# Substitutions in an antibody Fv against molybdopterin synthase sulfur carrier subunit

The target is molybdopterin synthase sulfur carrier subunit: MTNSSSITVLYFAQVAELVGTRQENWPLSAELSVADWVESLVARYPQLAPLQRRLKIAVNQEYAHKQTLIRVGDEVAVFEPVTGG

The starting Fv, with heavy and light chains each numbered sequentially: VH: EVQLVQSGAEVKKPGASVKVSCKASGYNITDYWTHWVRQAPGQGLEWIGGILIKRGRIKYRQKFQGRVTMTADTSTSTVYMELSSLRSEDTAVYYCARLDREYIGGYIIVVFAVWGQGTLVTVSS VL: DVQVTQSPSSLSASVGDRVTITCRSSQSILYYGGDNAASWYLHKPGKAPQLLIYEASNRYSGVPDRFSGSGSGTDFTLTISSLQPEDFATYYCMQQFIDEYTFGQGTKVEIK

Modelled complex:
């Protein structure tokens, strides 16, 4: 599926439960940082706020930093960090 | 089941190019990054670059920018790395590796767990 | 570029010894949500590298519990609590930094 102005967002484990889906297309008209995008995510799903600072983000299957740019057509995965094995 | 099998050893002269293949089985190569790592004799591991076919993403370590090209043939499940303008310092074992996104205990981890067997490239005058 | 430096570059040890290897990066880069994703690999001649530790302190599936990792920020440690004959190898830490992966120069663990 080609979308002219969106990203694909994947949600895992407790994040998926809180959001209510495992996947969605997220409108995105211009690139922005992971940090800014996560603020938008929590604004859409306020129930994620207690997790916000602990969320792990992967962009196109690689771990992301706060400054990593999310671009149209990217895949963004949102999950919890690994807690001692 | 999941495997990466690389092409055989190569001997090249300085100034030539080499193209190493990495054939995948047990999964769809378009869904995962394939990265390349080399080890020169007496040296450590050095990341070269990677390709993610599904998203049209390619990246190279800066020192290889302009000399390395990564491509894929999805019909044969094969990723290629071509290194041009070879020098003696490029003598190394070249590995392909899949960047895995594994589901472990309800969490996602991103790791290099699946590797090819390595391809020795010797550059000699 | 970010540099990743291991210490020591090599060491000699006997079976049963405790071995400690350190890894230091020239910069601290945090993933969103916290700590650097340092990992450790074992490499033997003629074989592909093997993943031991991911995200600083977690053992990969099938890795014996004599291997442990710790650290955060710029400083990480791999410990082998009681060295076994199969543990004589070269060990690498690896860190992901924006758009690149960087391995340490390696630590060769040799039989004494």
């Amino acid at each position: 599926m080609t979308n002219s102005s969106s990203i694909t967002v994947l949600y895992f484990a407790q994040v998926a439960e809180l959001v209510g889906t495992r996947q969605e297309n997220w409108p995105l008209s211009a690139e922005l940082s992971v940090a800014d995008w996560v603020e938008s995510l929590v604004a859409r799903y306020p129930q994620l706020a207690p997790l916000q600072r602990r969320l792990k983000i992967a962009v196109n299957q690689e771990y992301a930093h706060k400054q990593t740019l999310i671009r149209v057509g990217d895949e963004v995965a949102v999950f919890e960090p690994v807690t001692g094995g | 089941e999941v495997q990466l099998v690389q092409s055989g050893a190569e001997v090249k002269k300085p100034g030539a190019s080499v193209k190493v293949s990495c054939k995948a089985s047990g999964y769809n190569i378009t869904d995962y990054w394939t990265h390349w790592v080399r080890q020169a004799p007496g040296q450590g591991l050095e990341w070269i670059g990677g390709i993610l076919i599904k998203r049209g993403r390619i990246k190279y370590r800066q020192k290889f920018q302009g000399r390395v090209t990564m491509t894929a043939d999805t019909s044969t499940s094969t990723v290629y790395m071509e290194l041009s303008s070879l020098r003696s310092e490029d003598t190394a074992v070249y590995y392909c590796a899949r960047l895995d996104r594994e589901y472990i205990g309800g969490y996602i981890i991103v790791v290099f767990a699946v590797w090819g067997q390595g391809t020795l490239v010797t550059v000699s005058s | 570029d970010v540099q990743v430096t291991q210490s020591p570059s090599s060491l000699s040890a006997s079976v049963g010894d405790r071995v400690t290897i350190t890894c230091r990066s020239s910069q601290s880069i945090l993933y969103y949500g916290g700590d650097n994703a340092a990992s450790w690999y074992l490499h033997k001649p003629g074989k592909a590298p093997q993943l031991l530790i991911y995200e600083a302190s977690n053992r990969y599936s099938g890795v014996p519990d004599r291997f442990s990792g710790s650290g955060s920020g710029t400083d990480f440690t791999l410990t082998i609590s009681s060295l076994q004959p199969e543990d004589f190898a070269t060990y690498y830490c690896m860190q992901q930094f924006i758009d690149e992966y960087t391995f340490g120069q390696g630590t060769k663990v040799e039989i004494k």

All interfaces described here are computer models, and the effects on binding are predicted from them rather than measured.

1. Light I98Y is predicted to be tolerated, performing about as well as the template, meaning the best design so far (here, the starting Fv). The isoleucine in CDR-L3 rests against target His65, and tyrosine does the same, while light Tyr31 picks up a contact with target Ala64. The position seems to have room for an aromatic ring but little use for one, and the template keeps isoleucine.

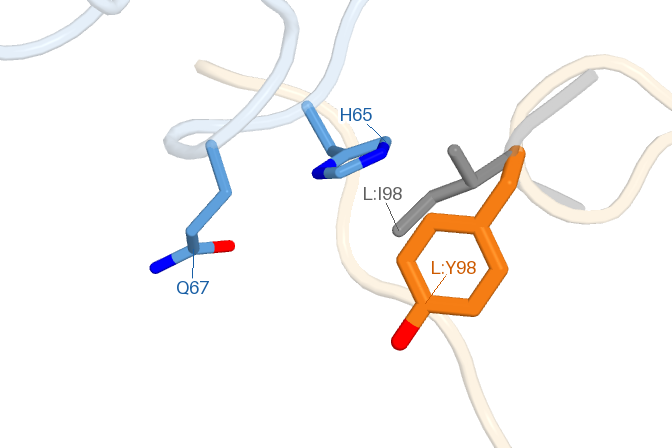
Light I98Y, with the old side chain in gray, the new one in orange, and target His65 and Gln67 in blue. Here and below, any dashes link polar atoms that lie close in one sampled model; the text follows the consensus of the predictions, so the two can differ.

2. Heavy K59E is predicted to impair binding. Lysine at this CDR-H2 position forms a salt bridge with target Glu62, whereas glutamate finds no lasting partner. The likely cost is the charge reversal, which removes an attraction and brings one carboxylate toward another. A new contact between heavy Trp33 and target Gln61 does not make up for it, so lysine stays.

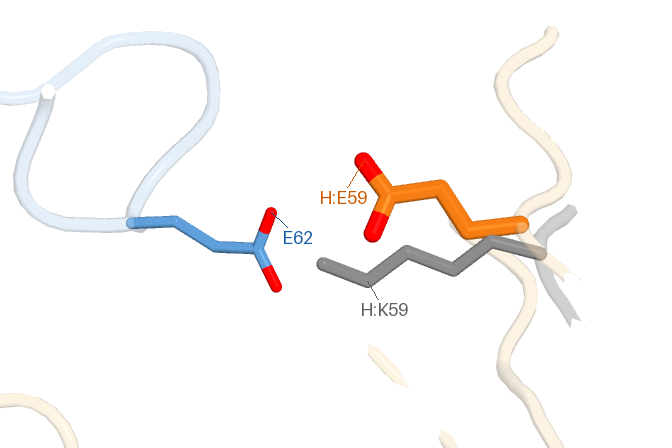
Heavy K59E beside target Glu62.

3. For heavy Y32F, the prediction is essentially unchanged binding. This CDR-H1 tyrosine only grazes target Gln61, as does the phenylalanine that replaces it. The substitution keeps the ring and removes its hydroxyl, which suggests that the hydroxyl does little at the interface. The template remains as it is.

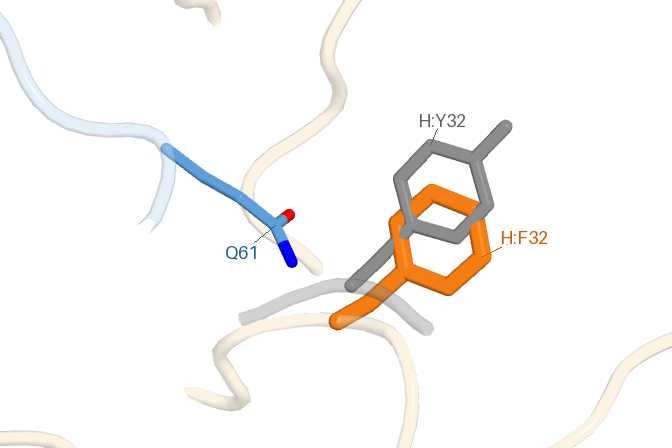
Heavy Y32F near target Gln61.

4. Heavy Y32R is also predicted to be tolerated. Replacing a ring with a flexible, positively charged side chain is a much bigger chemical change, yet arginine likewise stays at the fringe of target Gln61. Elsewhere, light Tyr31 gains packing against target Ala64 with no evident benefit. The substitution is not carried forward.

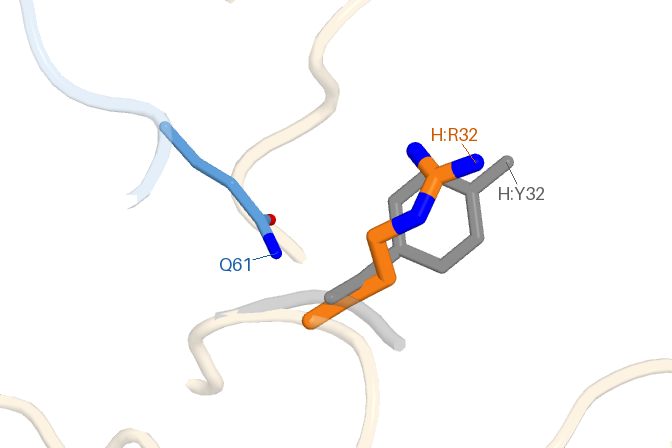
Heavy Y32R near target Gln61.

5. With heavy R55K, predicted binding stays about level. The CDR-H2 arginine lies against target Asn60, hydrogen bonds to the backbone of target Gly73 and forms a salt bridge with target Glu75. Lysine preserves the packing and the hydrogen bond but, despite its positive charge, loses the salt bridge. That ion pair therefore appears dispensable, although the template retains arginine.

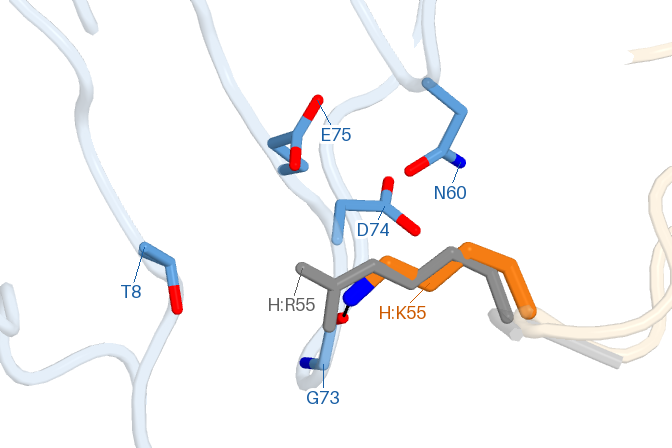
Heavy R55K among target Thr8, Asn60, Gly73, Asp74 and Glu75.

6. Heavy V110I is predicted to improve binding. Valine in CDR-H3 contacts target Tyr63; isoleucine, larger by a methylene group, spreads across target Gln61, Glu62 and Tyr63, and its backbone hydrogen bonds to that tyrosine. Fuller packing along this target loop is the probable benefit. It comes despite lost contacts between heavy Arg101 and target Gln61 and between light Tyr32 and target Leu55. This design becomes the template.

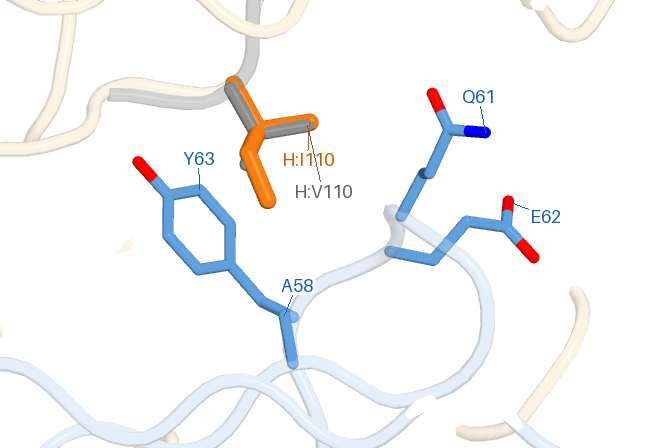
Heavy V110I with target Ala58, Gln61, Glu62 and Tyr63.

7. Heavy Y32Q is predicted to be neutral and is not adopted. Glutamine, like tyrosine, merely brushes target Gln61. Elsewhere, light Tyr31 loses its packing with target His65, and a hydrogen bond between the backbones of light Gly33 and target Leu55 disappears. Aromatic, charged and neutral polar residues all fare alike at heavy position 32, presumably because it lies at the rim of the interface.

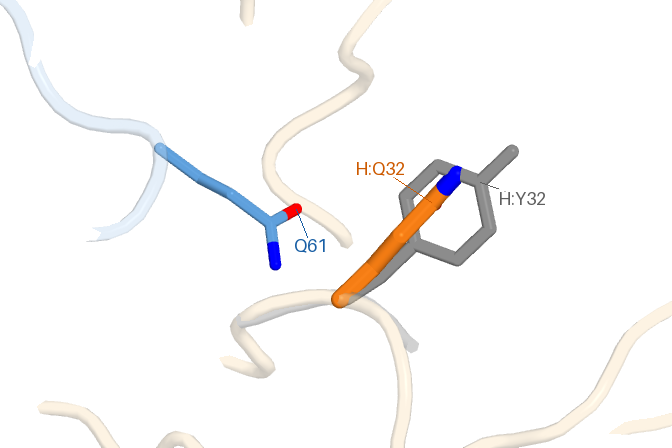
Heavy Y32Q near target Gln61.

8. Heavy R55N makes little difference to predicted binding. In the current template, arginine packs against target Asn60 and Glu75 and pairs with the latter's charge. The shorter asparagine gives up target Glu75 but stays against target Asn60 and hydrogen bonds to it; the backbone bond from light Gly33 to target Leu55 is again lost. Together with the lysine result, this suggests that the position does not need its salt bridge, or even a charge. Arginine remains in the template.

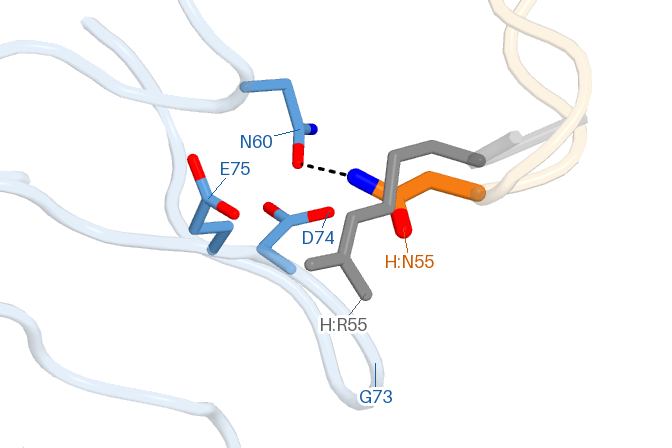
Heavy R55N with target Asn60, Gly73, Asp74 and Glu75.

9. Heavy R101F is predicted to be advantageous. The CDR-H3 arginine forms a salt bridge with target Glu75, whereas phenylalanine settles against target Gln61 and against Ala77 in a target strand. Light Glu55 also gains packing with target Tyr63, while heavy Ile110 loses its backbone hydrogen bond to that residue. A ring may suit this spot because it covers nonpolar surface without the cost of stripping water from a charged group. The substitution joins heavy V110I in the template.

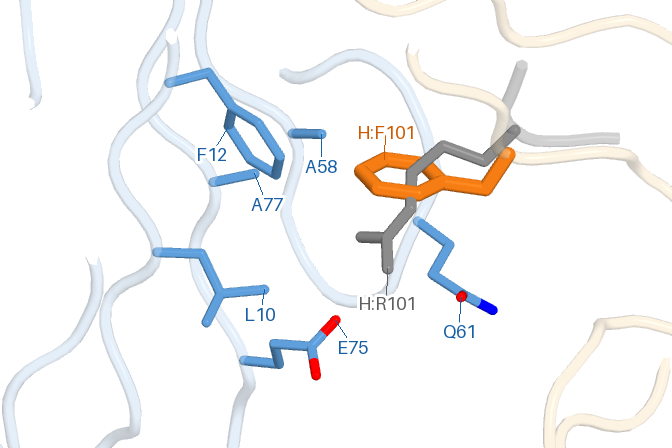
Heavy R101F among target Leu10, Phe12, Ala58, Gln61, Glu75 and Ala77.

10. Light F97V is predicted to be tolerated. The CDR-L3 phenylalanine has only a glancing contact with target His65, and the smaller valine makes no consistent contact with the target. Even a large hydrophobic residue in a binding loop may contribute little if it hardly reaches the partner. The template is unchanged.

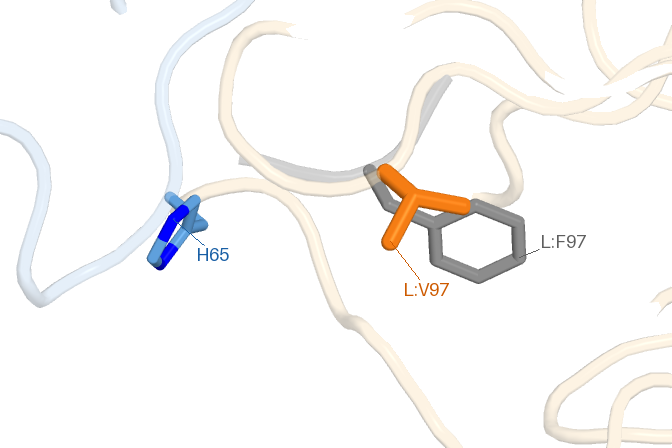
Light F97V near target His65.

11. Heavy L99F is predicted to be strongly damaging. Leucine in CDR-H3 packs against target Glu62, but phenylalanine, though larger, only skims target Gln61 and Glu62. Light Tyr101 also loses its packing with that glutamate, while heavy Lys59 gains some. A plausible reading is that the flat, rigid ring cannot fit where the branched leucine sits and disturbs the residues gathered around target Glu62. Leucine is retained.

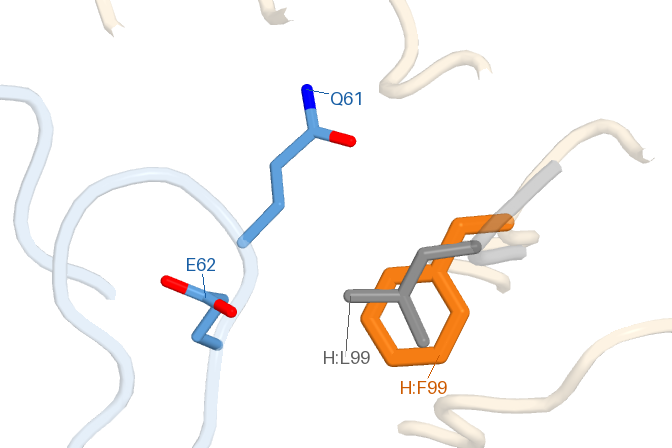
Heavy L99F beside target Gln61 and Glu62.

12. Heavy R57H leaves predicted binding much as it is. The CDR-H2 arginine makes a salt bridge with target Asp74; histidine instead leans on target Asn60 and hydrogen bonds to it. The new interactions may offset the old, or neither arrangement may matter much, and this design cannot distinguish those explanations. The template keeps arginine.

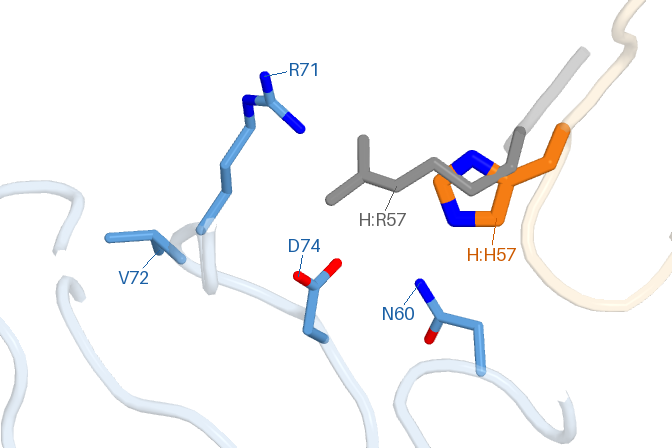
Heavy R57H with target Asn60, Arg71, Val72 and Asp74.

13. Light L30E is predicted neither to improve nor to impair binding. Leucine in CDR-L1 sits just within reach of target His65 and Lys66. With glutamate there, the binder's backbone hydrogen bonds to target His65, but the new carboxylate forms no salt bridge. The side chain seems to remain peripheral, and the substitution is set aside.

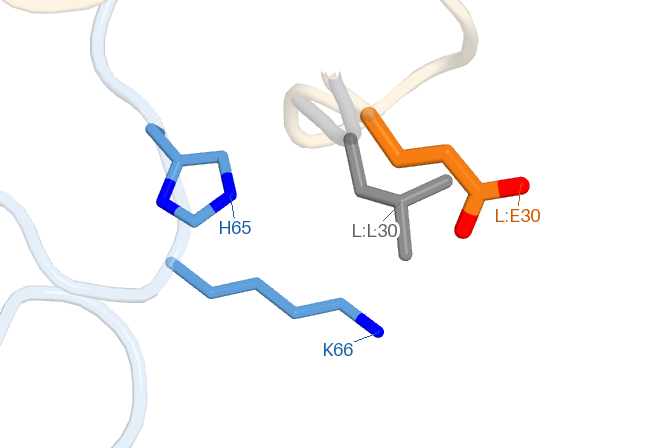
Light L30E near target His65 and Lys66.

14. Light L30D is predicted to be tolerated, without a gain. Unlike the loosely placed leucine, aspartate engages target Lys66 through packing, a salt bridge and a hydrogen bond between their backbones. The contacts alone would suggest an improvement, so they do not explain the result. Perhaps these polar groups interact about as favorably with water as with each other. Leucine stays in the template.

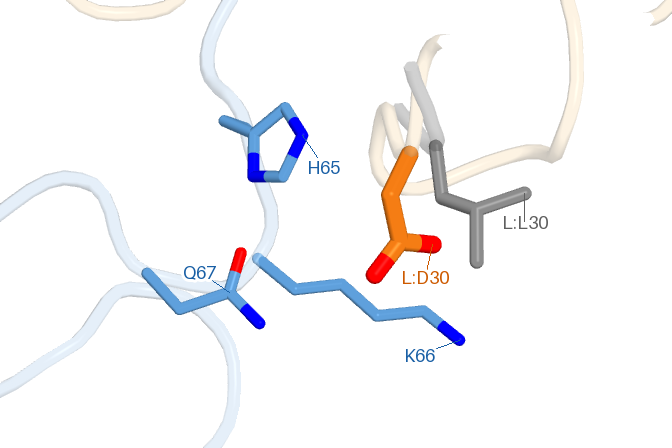
Light L30D with target His65, Lys66 and Gln67.

15. Heavy I110N is predicted to impair binding severely. Isoleucine in the template packs against target Glu62 and Tyr63, and asparagine holds on to the tyrosine alone. Nearby, heavy Ile108 exchanges target Phe12 for Tyr63, and light Glu55 loses its packing with target Tyr63. New contacts from heavy Tyr103 to target Ala13 and from light Tyr31 to target Ala64 do not compensate. Since isoleucine outperforms both the smaller valine and the polar asparagine, the site appears to reward hydrophobic bulk. Isoleucine is kept.

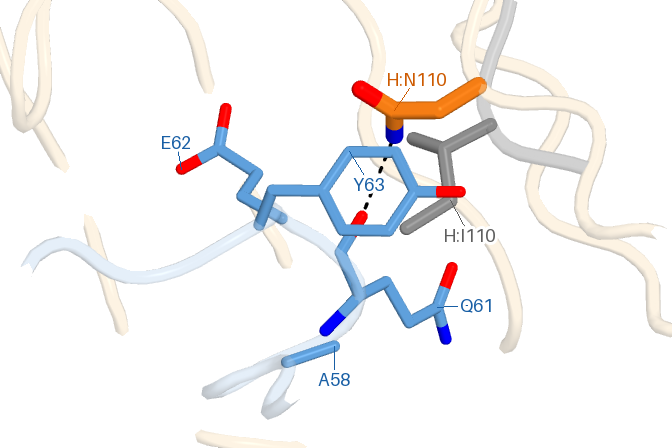
Heavy I110N with target Ala58, Gln61, Glu62 and Tyr63.

16. For light Q96G, the predicted effect is neutral. Removing this CDR-L3 side chain abolishes a hydrogen bond to the backbone of target Tyr63, and glycine has no stable contact of its own. Light Tyr32 and Phe97 now pack against target His65 in place of light Tyr31, light Glu55 reaches target Val82, and light Tyr32 leaves target Ala35. These shifts may absorb the loss. The template keeps glutamine.

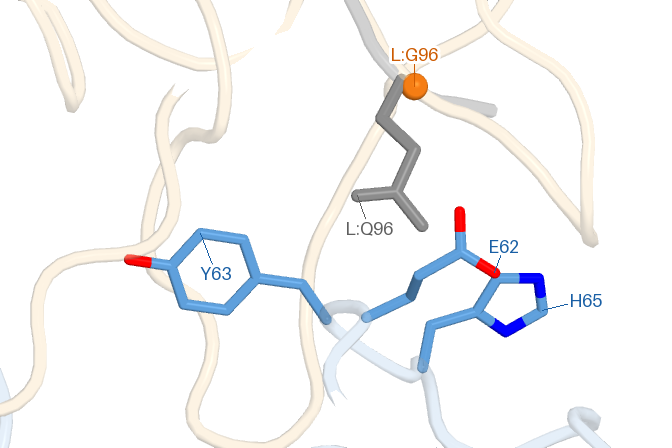
Light Q96G near target Glu62, Tyr63 and His65.

17. Light Y32E is predicted to be tolerated and is not carried forward. The CDR-L1 tyrosine packs against Val34, Ala35 and Val38 of a target helix, as well as target Ile57 and Lys66, whereas glutamate scarcely meets target Gln52 and Leu55. Light Gly33 gains a hydrogen bond between its backbone and that of target Arg53, and light Gln96 replaces light Tyr31 in packing against target Tyr63. The contacts do not readily explain why losing so much packing costs so little.

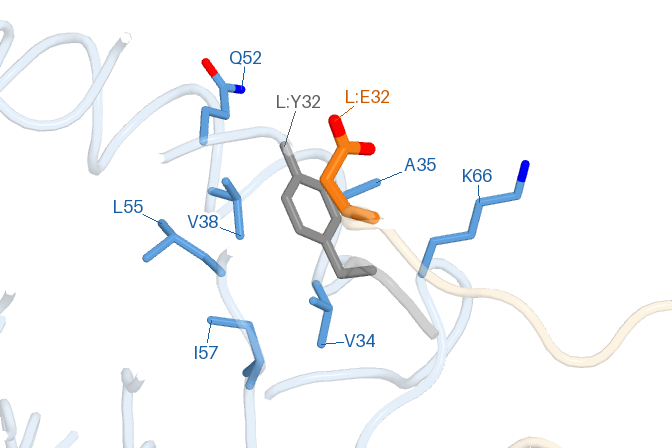
Light Y32E among target Val34, Ala35, Val38, Gln52, Leu55, Ile57 and Lys66.

The best design overall carries heavy V110I and heavy R101F, has a confidently modelled interface, and is predicted to bind far better than the starting Fv.

Its sequence is: VH: EVQLVQSGAEVKKPGASVKVSCKASGYNITDYWTHWVRQAPGQGLEWIGGILIKRGRIKYRQKFQGRVTMTADTSTSTVYMELSSLRSEDTAVYYCARLDFEYIGGYIIIVFAVWGQGTLVTVSS VL: DVQVTQSPSSLSASVGDRVTITCRSSQSILYYGGDNAASWYLHKPGKAPQLLIYEASNRYSGVPDRFSGSGSGTDFTLTISSLQPEDFATYYCMQQFIDEYTFGQGTKVEIK

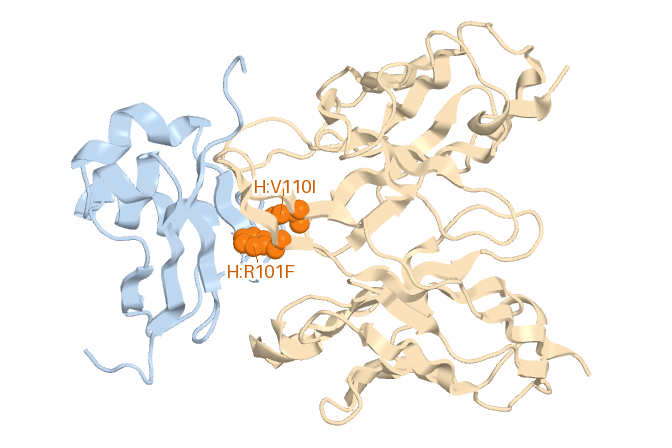
The whole final complex, with the target in pale blue, the binder in pale orange, and the side chains changed by heavy V110I and R101F as orange spheres.

The predictions favor well-fitted hydrophobic side chains in CDR-H3, set against the target loop from Gln61 to Tyr63. Isoleucine is preferred at heavy position 110, where it covers target Glu62 and Tyr63. Phenylalanine is preferred to arginine at heavy position 101, against target Gln61 and Ala77. At heavy position 99, leucine does far better than phenylalanine, so shape seems to matter as well as hydrophobicity. Beside this cluster, the predictions favor positively charged heavy Lys59 as a partner for target Glu62.

The surrounding positions are more permissive. Heavy positions 32, 55 and 57 and light positions 30, 32, 96, 97 and 98 accept the individual substitutions tried with little predicted change, even when a salt bridge is gained or lost. Other modelled contacts, such as heavy Trp33 and light Tyr101 with target Glu62, or heavy Ile108 with target Phe12 and Phe79, come from positions that are never varied, so their weight is unknown.

What the predictions disfavor is a polar residue such as asparagine at heavy position 110, a bulky ring at heavy position 99, and a negative charge at heavy position 59. All of these positions face target Glu62, making its surroundings the place where side-chain shape and charge appear to need the most care.